# Designing an antibody against a DUF2383 domain-containing protein

The target is a DUF2383 domain-containing protein from Gemmatimonadota: MTSAVQDVKSRIDAIEQSYEFFLAYAAQGLTTDEGAKSGADLRDFLAKMEGALDGLAEAVEEAVGPAEPEAPWREMVDVVRADAGAALAAIRLVSAQAGVSSRLIDNLNANIHLRALLTDLFLVDELVG

The starting antibody Fv, with its heavy (H:) and light (L:) chains each numbered sequentially: VH: QVQLQESGPGLVKPSETLSLTCTVSGFSVSKNRWHWVRQAPGKGLEWLGVINFNVGTAYNTPFTSRLTISVDTSKNQFSLKLSSVTAADTAVYYCARNKRLNLDHWGQGTLVTVSS VL: EIVLTQSPDFQSVTPKEKVTITCRASQSVSGFLHWYQQKPDQSPKLLIKHVSISASGIPSRFSGSGSGTDFTLTINSLEAEDAATYYCQQTDEVQVTFGQGTKLEIK

Predicted structure:
Amino acid sequence: MTSAVQDVKSRIDAIEQSYEFFLAYAAQGLTTDEGAKSGADLRDFLAKMEGALDGLAEAVEEAVGPAEPEAPWREMVDVVRADAGAALAAIRLVSAQAGVSSRLIDNLNANIHLRALLTDLFLVDELVG
Amino acid sequence: QVQLQESGPGLVKPSETLSLTCTVSGFSVSKNRWHWVRQAPGKGLEWLGVINFNVGTAYNTPFTSRLTISVDTSKNQFSLKLSSVTAADTAVYYCARNKRLNLDHWGQGTLVTVSS
Amino acid sequence: EIVLTQSPDFQSVTPKEKVTITCRASQSVSGFLHWYQQKPDQSPKLLIKHVSISASGIPSRFSGSGSGTDFTLTINSLEAEDAATYYCQQTDEVQVTFGQGTKLEIK
């Protein structure tokens, strides 16, 4: 596995781990992250998700390189770019809030762009490398 | 290669606590989520709960008062305790790894019979 | 709780036939729908993940499709070794659920 492929797999792992945390956080019924045991962890996972999303399509493109089949991979990279950009905007909006409730995270988890990105990446994970 | 192995007593008396351990090899229990699923004889799969080392646990609603799932990273194991058991808890118990939001590896299962 | 309802509960089938099993969710589960095969006296085995992606080592005769609330597992040319119980599963939310199962037997 090349270092470029390792970077993509690591980013997918980070995105998945953050999403799994968000599912658990959404189930806790918290009105704010402030003062909650899991609230500091939530902010860490929001930052982890943001870091993994930023530049994700470029990381996939580098890992694919001159891979076969070329045209379908290029189209998939474009799909990842669009979905990651939209998901990143949602993550940044949530991160900018002074208090992040379980309900707000539940709405983030239901975000169509975040869910589309996850399915894109699980397909990429199967094929890259 | 990832392998999961359930262990624990096969017979538990009513009102006592059912206790099982899943030993994970080939992968760190501190990564990913880890599930317990059971199957009563002749019945379908019933999800019991999940543990994520970094987050905590979630349990199937009917079991929230009786079920505890825990992890021991030093032994690379995760465990299930189900209190106040009855004959209805007789089942094959499986541990499973969550990866990419599906259960990609399962243990062989262990039958636990609840009987006097 | 998201309820998954499979159809049929039981089917007796002839080798080489095309077999279709459905799974209907009580609400949308997007792409977080998976299929498992459980042969008699064995653990469940992941068959199809994320609606349509085959797990490693799964024969090409198995395929999945669907979206939203309606999902299908297809076995294009049934083999005797495919006699098993098949379960759908959703992981769209923390509360994981399975379908009730579909048992296939060979005539």

All structures and outcomes here are computed predictions, and none has been tested experimentally.

## The heavy chain around target Glu20

What does H:R33V + H:L101G + L:I53Y do to the starting design? The variant is predicted to bind far worse and is dropped. Originally, H:Arg33 rests against target Glu20, H:Leu101 against target Tyr19, Glu20 and Phe122, and L:Ile53 against target Leu123 and Glu126. The mutated antibody cannot be placed reliably, so its contacts are unknown. Glycine may leave a gap and loosen CDR-H3, but any of the mutations could be responsible.

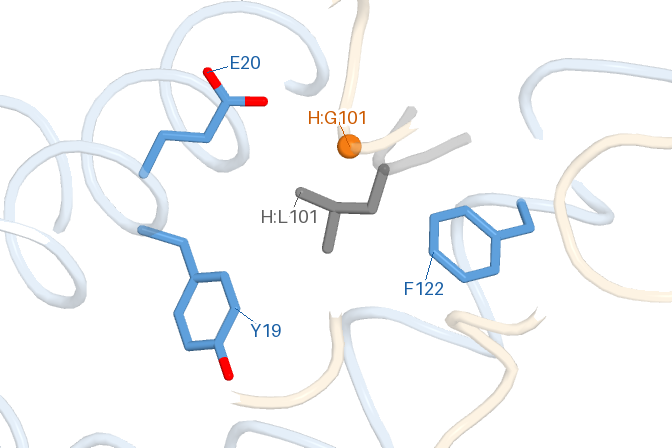
H:L101G beside target Tyr19, Glu20 and Phe122, with the old side chain gray, the new residue orange and the target's residues blue. Each close-up shows one of several predicted models, with close polar atoms joined by dashes; the discussion ignores those that don't recur across predictions.

How does H:R33Q + H:L101E compare? Predicted binding is about the same, and the starting design stays. H:Gln33 still lies against target Glu20. H:Glu101 keeps leucine's packing partners and makes a backbone hydrogen bond to target Glu16, but brings negative charge close to both glutamates. Those effects may cancel.

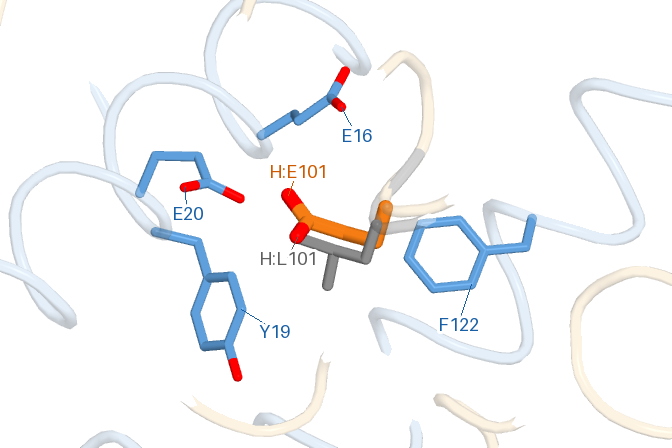
H:L101E among target Glu16, Tyr19, Glu20 and Phe122.

What about H:V55I + H:N98K + L:D92A? This variant is predicted to bind better and becomes the working design. In CDR-H2, the larger H:Ile55 reaches target Glu20 as well as Phe21. In CDR-H3, H:Lys98 replaces a hydrogen bond to Glu20 with a salt bridge. L:Ala92 gives up a salt bridge to target Arg115, so the heavy-chain gains plausibly outweigh any cost there.

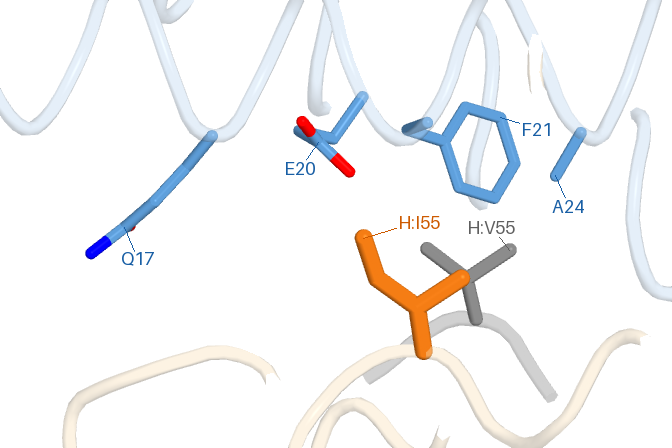
H:V55I near target Gln17, Glu20, Phe21 and Ala24.

What happens with H:R100S + H:L101I in CDR-H3? Binding is predicted to be far worse, and neither mutation is kept. H:Arg100 had formed salt bridges with target Asp13, Glu16 and Asp125 while lying against Ile12 and Phe122, and H:Leu101 had covered target Tyr19, Glu20 and Phe122. No dependable arrangement emerges for the variant. Serine lacks arginine's charge and reach, a likely cause, though isoleucine's different branching could also matter.

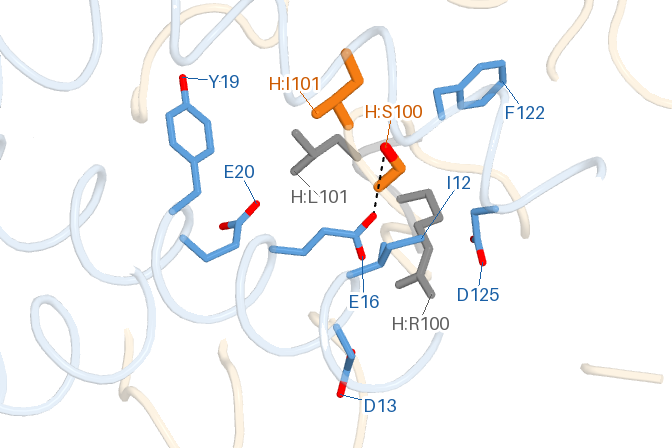
H:R100S + H:L101I with target Ile12, Asp13, Glu16, Tyr19, Glu20, Phe122 and Asp125.

## The rim of the interface

Does H:A58V + H:N102A + L:S54L shift the balance? The variant is predicted to bind about as well, and the working design stands. Neither heavy-chain position holds a consistent target contact before or after, and L:Leu54 only grazes target Glu126, as serine did. Neighboring L:Ile53 gains packing against Glu126, with no evident benefit.

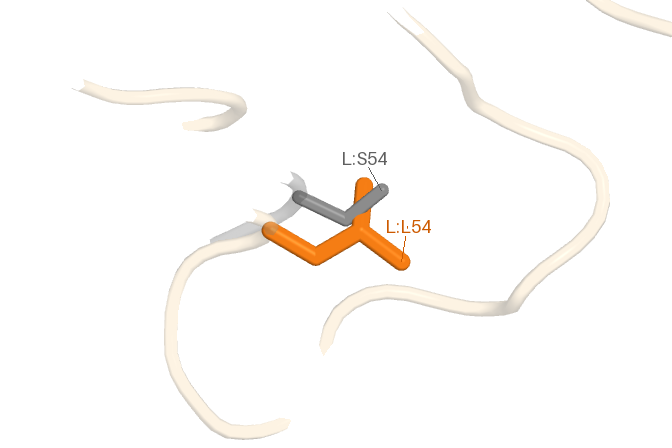
L:S54L, with no target residue near enough to be drawn.

How does H:N54S + L:G31A + L:V94I fare? It is predicted to bind better, and all three mutations join the working design. H:Ser54 hydrogen-bonds to target Gln17, where asparagine had no lasting contact. The methyl group of L:Ala31 meets target Thr119, and L:Ile94 keeps valine's contact with target Leu23. L:Ser30 loses its hydrogen bond to target Arg115. Small side chains that fit closely may explain the gain, though their shares cannot be separated.

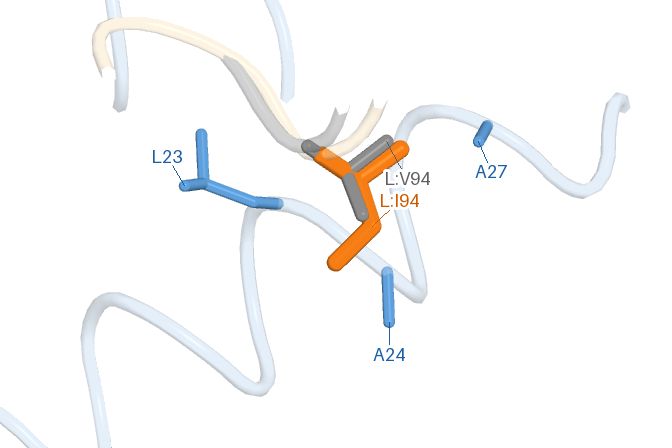
L:V94I beside target Leu23, Ala24 and Ala27.

## CDR-H3 and the light-chain loops

What follows from H:K98Y + L:F32Q? The pair is predicted to bind far worse and is discarded. H:Tyr98 touches target Glu20 but cannot make lysine's salt bridge. In CDR-L1, L:Phe32 had nestled against target Tyr19, Arg115 and Leu118, whereas glutamine merely brushes Leu118. Both the lost charge pair and the lost aromatic surface may contribute.

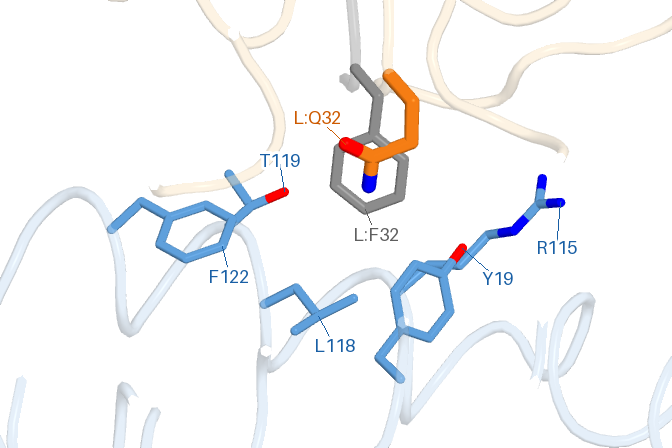
L:F32Q with target Tyr19, Arg115, Leu118, Thr119 and Phe122.

Where does H:R100N + L:V29W + L:A92D lead? Predicted binding is far worse, so the working design holds. H:Asn100 keeps the backbone hydrogen bond to target Glu16, touches Phe122 and hydrogen-bonds to Asp125, but arginine's salt bridges vanish. L:Trp29, like valine, hardly meets the target. L:Asp92 recovers its salt bridge to target Arg115, and H:Arg33 and H:Lys99 gain bridges to target Asp13 and Asp125, while H:Ile55 and H:Leu101 slip off target Glu20. The new charge pairs apparently cannot offset the losses.

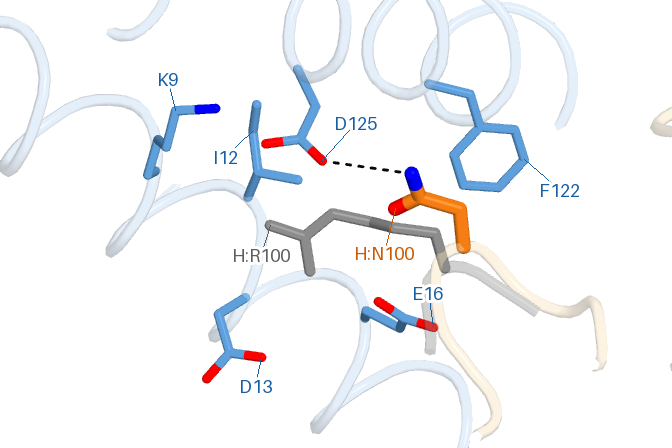
H:R100N among target Lys9, Ile12, Asp13, Glu16, Phe122 and Asp125.

What if the combination is H:R33H + H:R100N + L:I94L? This one is predicted to bind worse and is set aside. In the working design, H:Arg33 lies against target Glu16 and forms a salt bridge with Glu20, while histidine retains only packing with Glu20. H:Asn100 again offers hydrogen bonds without salt bridges. L:Leu94 reaches target Ala24 as well as Leu23, and L:Phe32 picks up target Phe122, but extra packing seems a poor exchange for positive charge on this acidic surface.

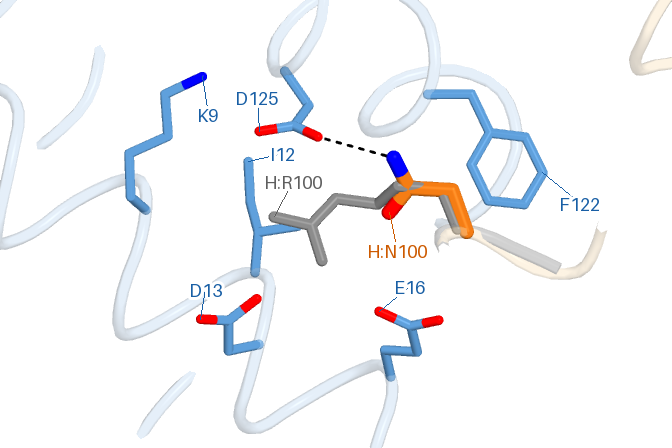
H:R100N facing target Asp13, Glu16 and Asp125, with Lys9, Ile12 and Phe122 nearby.

How does the design respond to L:S28Q + L:K49Y + L:E93V? It is predicted to bind worse, and the mutations are left behind. L:Gln28 and L:Val93 only skim target Arg115 and Leu23, like their predecessors. The clearest change is in the framework, where L:Lys49 had a salt bridge with target Glu126 and tyrosine makes only glancing contact. That lost pairing is the likeliest explanation.

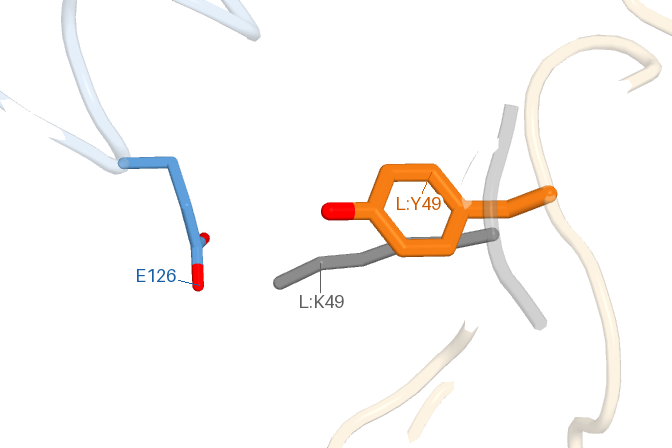
L:K49Y next to target Glu126.

What is the effect of H:K99N + H:R100N + L:I94Y? The variant is predicted to bind far worse and is not adopted. H:Asn100 again keeps hydrogen bonds to target Glu16 and Asp125 without the salt bridges. H:Asn99 scarcely meets Glu16, as was true of lysine, but removing another positive charge may weaken longer-range attraction. Added packing, from L:Tyr94 to target Ala24, H:Lys98 to target Glu20 and L:Phe32 to target Phe122, does not rescue it.

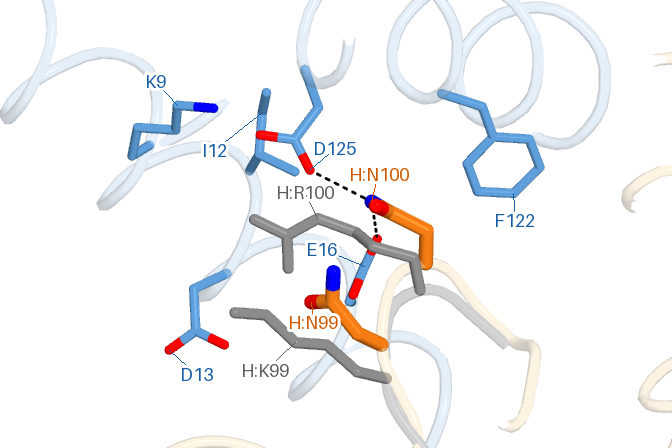
H:K99N + H:R100N near target Lys9, Ile12, Asp13, Glu16, Phe122 and Asp125.

## The hydrophobic patches and their edges

What comes of H:I55M + L:F32V? Binding is predicted to be worse, leaving the working design in place. H:Met55 keeps isoleucine's contacts with target Glu20 and Phe21. L:Val32, however, loses phenylalanine's packing with target Tyr19 and Leu118 and only grazes Arg115. L:Ala31 takes over from L:Ser30 against Arg115, and L:Lys49 adds packing with target Glu126. Valine is hydrophobic, but probably too small to stand in for the ring.

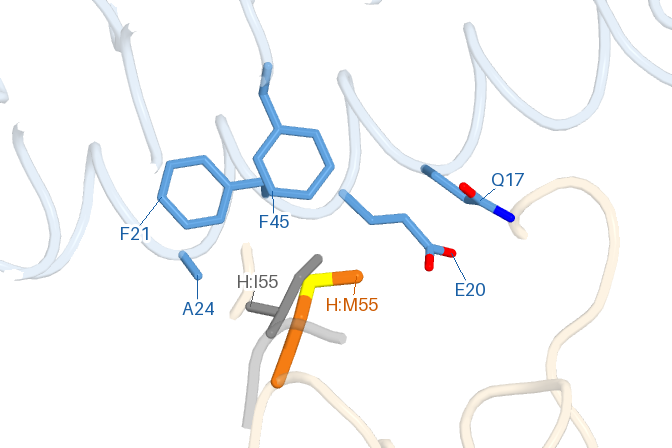
H:I55M with target Gln17, Glu20, Phe21, Ala24 and Phe45.

And L:I53M + L:T91S? The pair is predicted to bind better and enters the working design. In CDR-L2, flexible L:Met53 spans target Leu123 and Glu126, where isoleucine in the previous working design lay against Leu123 alone. L:Ser91 makes faint contact with target Leu23, while threonine had no regular partner. Meanwhile, H:Lys98 loses its salt bridge to target Glu20 and H:Leu101 its packing there. Methionine's reach may help, but the contacts explain the gain only partly.

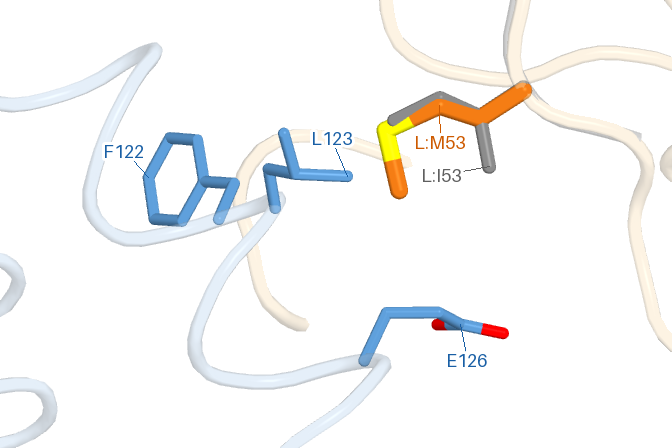
L:I53M beside target Phe122, Leu123 and Glu126.

What does H:S30N + H:N102A + L:E93D bring? Predicted binding is essentially unchanged, and the variant is not carried forward. Neither heavy-chain position engages the target consistently with either side chain. L:Asp93 keeps glutamate's charge and its marginal contact with target Leu23.

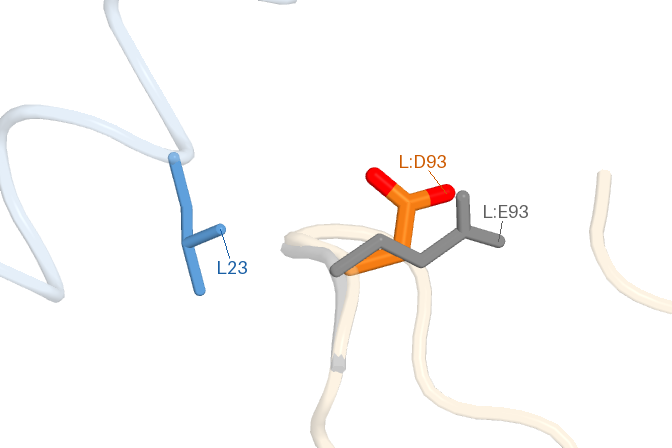
L:E93D near target Leu23.

## What this target wants from a binder

The best design carries H:N54S + H:V55I + H:N98K + L:G31A + L:I53M + L:T91S + L:D92A + L:V94I. It is predicted to bind far better than the start, with a confidently modelled interface.

Its sequence is: VH: QVQLQESGPGLVKPSETLSLTCTVSGFSVSKNRWHWVRQAPGKGLEWLGVINFSIGTAYNTPFTSRLTISVDTSKNQFSLKLSSVTAADTAVYYCARKKRLNLDHWGQGTLVTVSS VL: EIVLTQSPDFQSVTPKEKVTITCRASQSVSAFLHWYQQKPDQSPKLLIKHVSMSASGIPSRFSGSGSGTDFTLTINSLEAEDAATYYCQQSAEIQVTFGQGTKLEIK

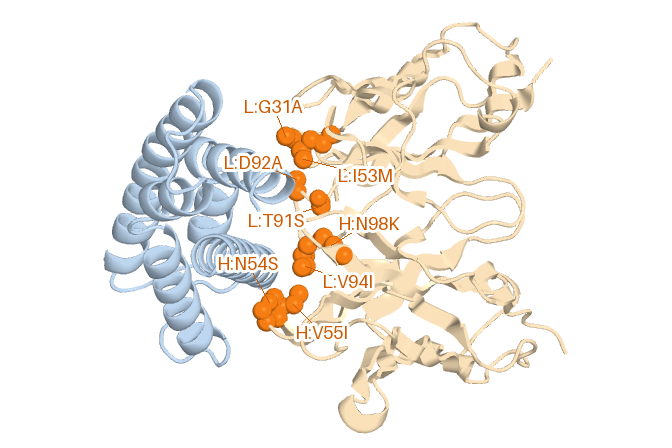
The whole final complex, with the target pale blue, the binder pale orange and the side chains that differ from the start as orange spheres.

The predictions favor long, positively charged side chains facing the target's acidic residues: H:Arg100 at Asp13, Glu16 and Asp125, H:Arg33 at Glu16 and Glu20, and L:Lys49 at Glu126. Every variant lacking H:Arg100 is predicted to bind worse or far worse, though each carries other mutations too. The case is weaker for H:Arg33, where glutamine is tolerated in one combination, and for H:Lys98, whose salt bridge is absent from the best design.

They also favor an aromatic ring at L:Phe32, against target Tyr19, Arg115 and Leu118. Further packing comes from H:Leu101 and L:His50 at target Phe122, H:Ile55 at target Phe21 and Ala24, L:Met53 at target Leu123 and Glu126, and L:Ile94 at target Leu23 and Ala24. Small H:Ser54 fits beside target Gln17 and Phe45.

The predictions argue against neutralizing H:Arg100 or L:Lys49, shrinking L:Phe32 or making it polar, and possibly against glycine in place of H:Leu101. Variants that change only positions with little target contact leave predicted binding about where it was.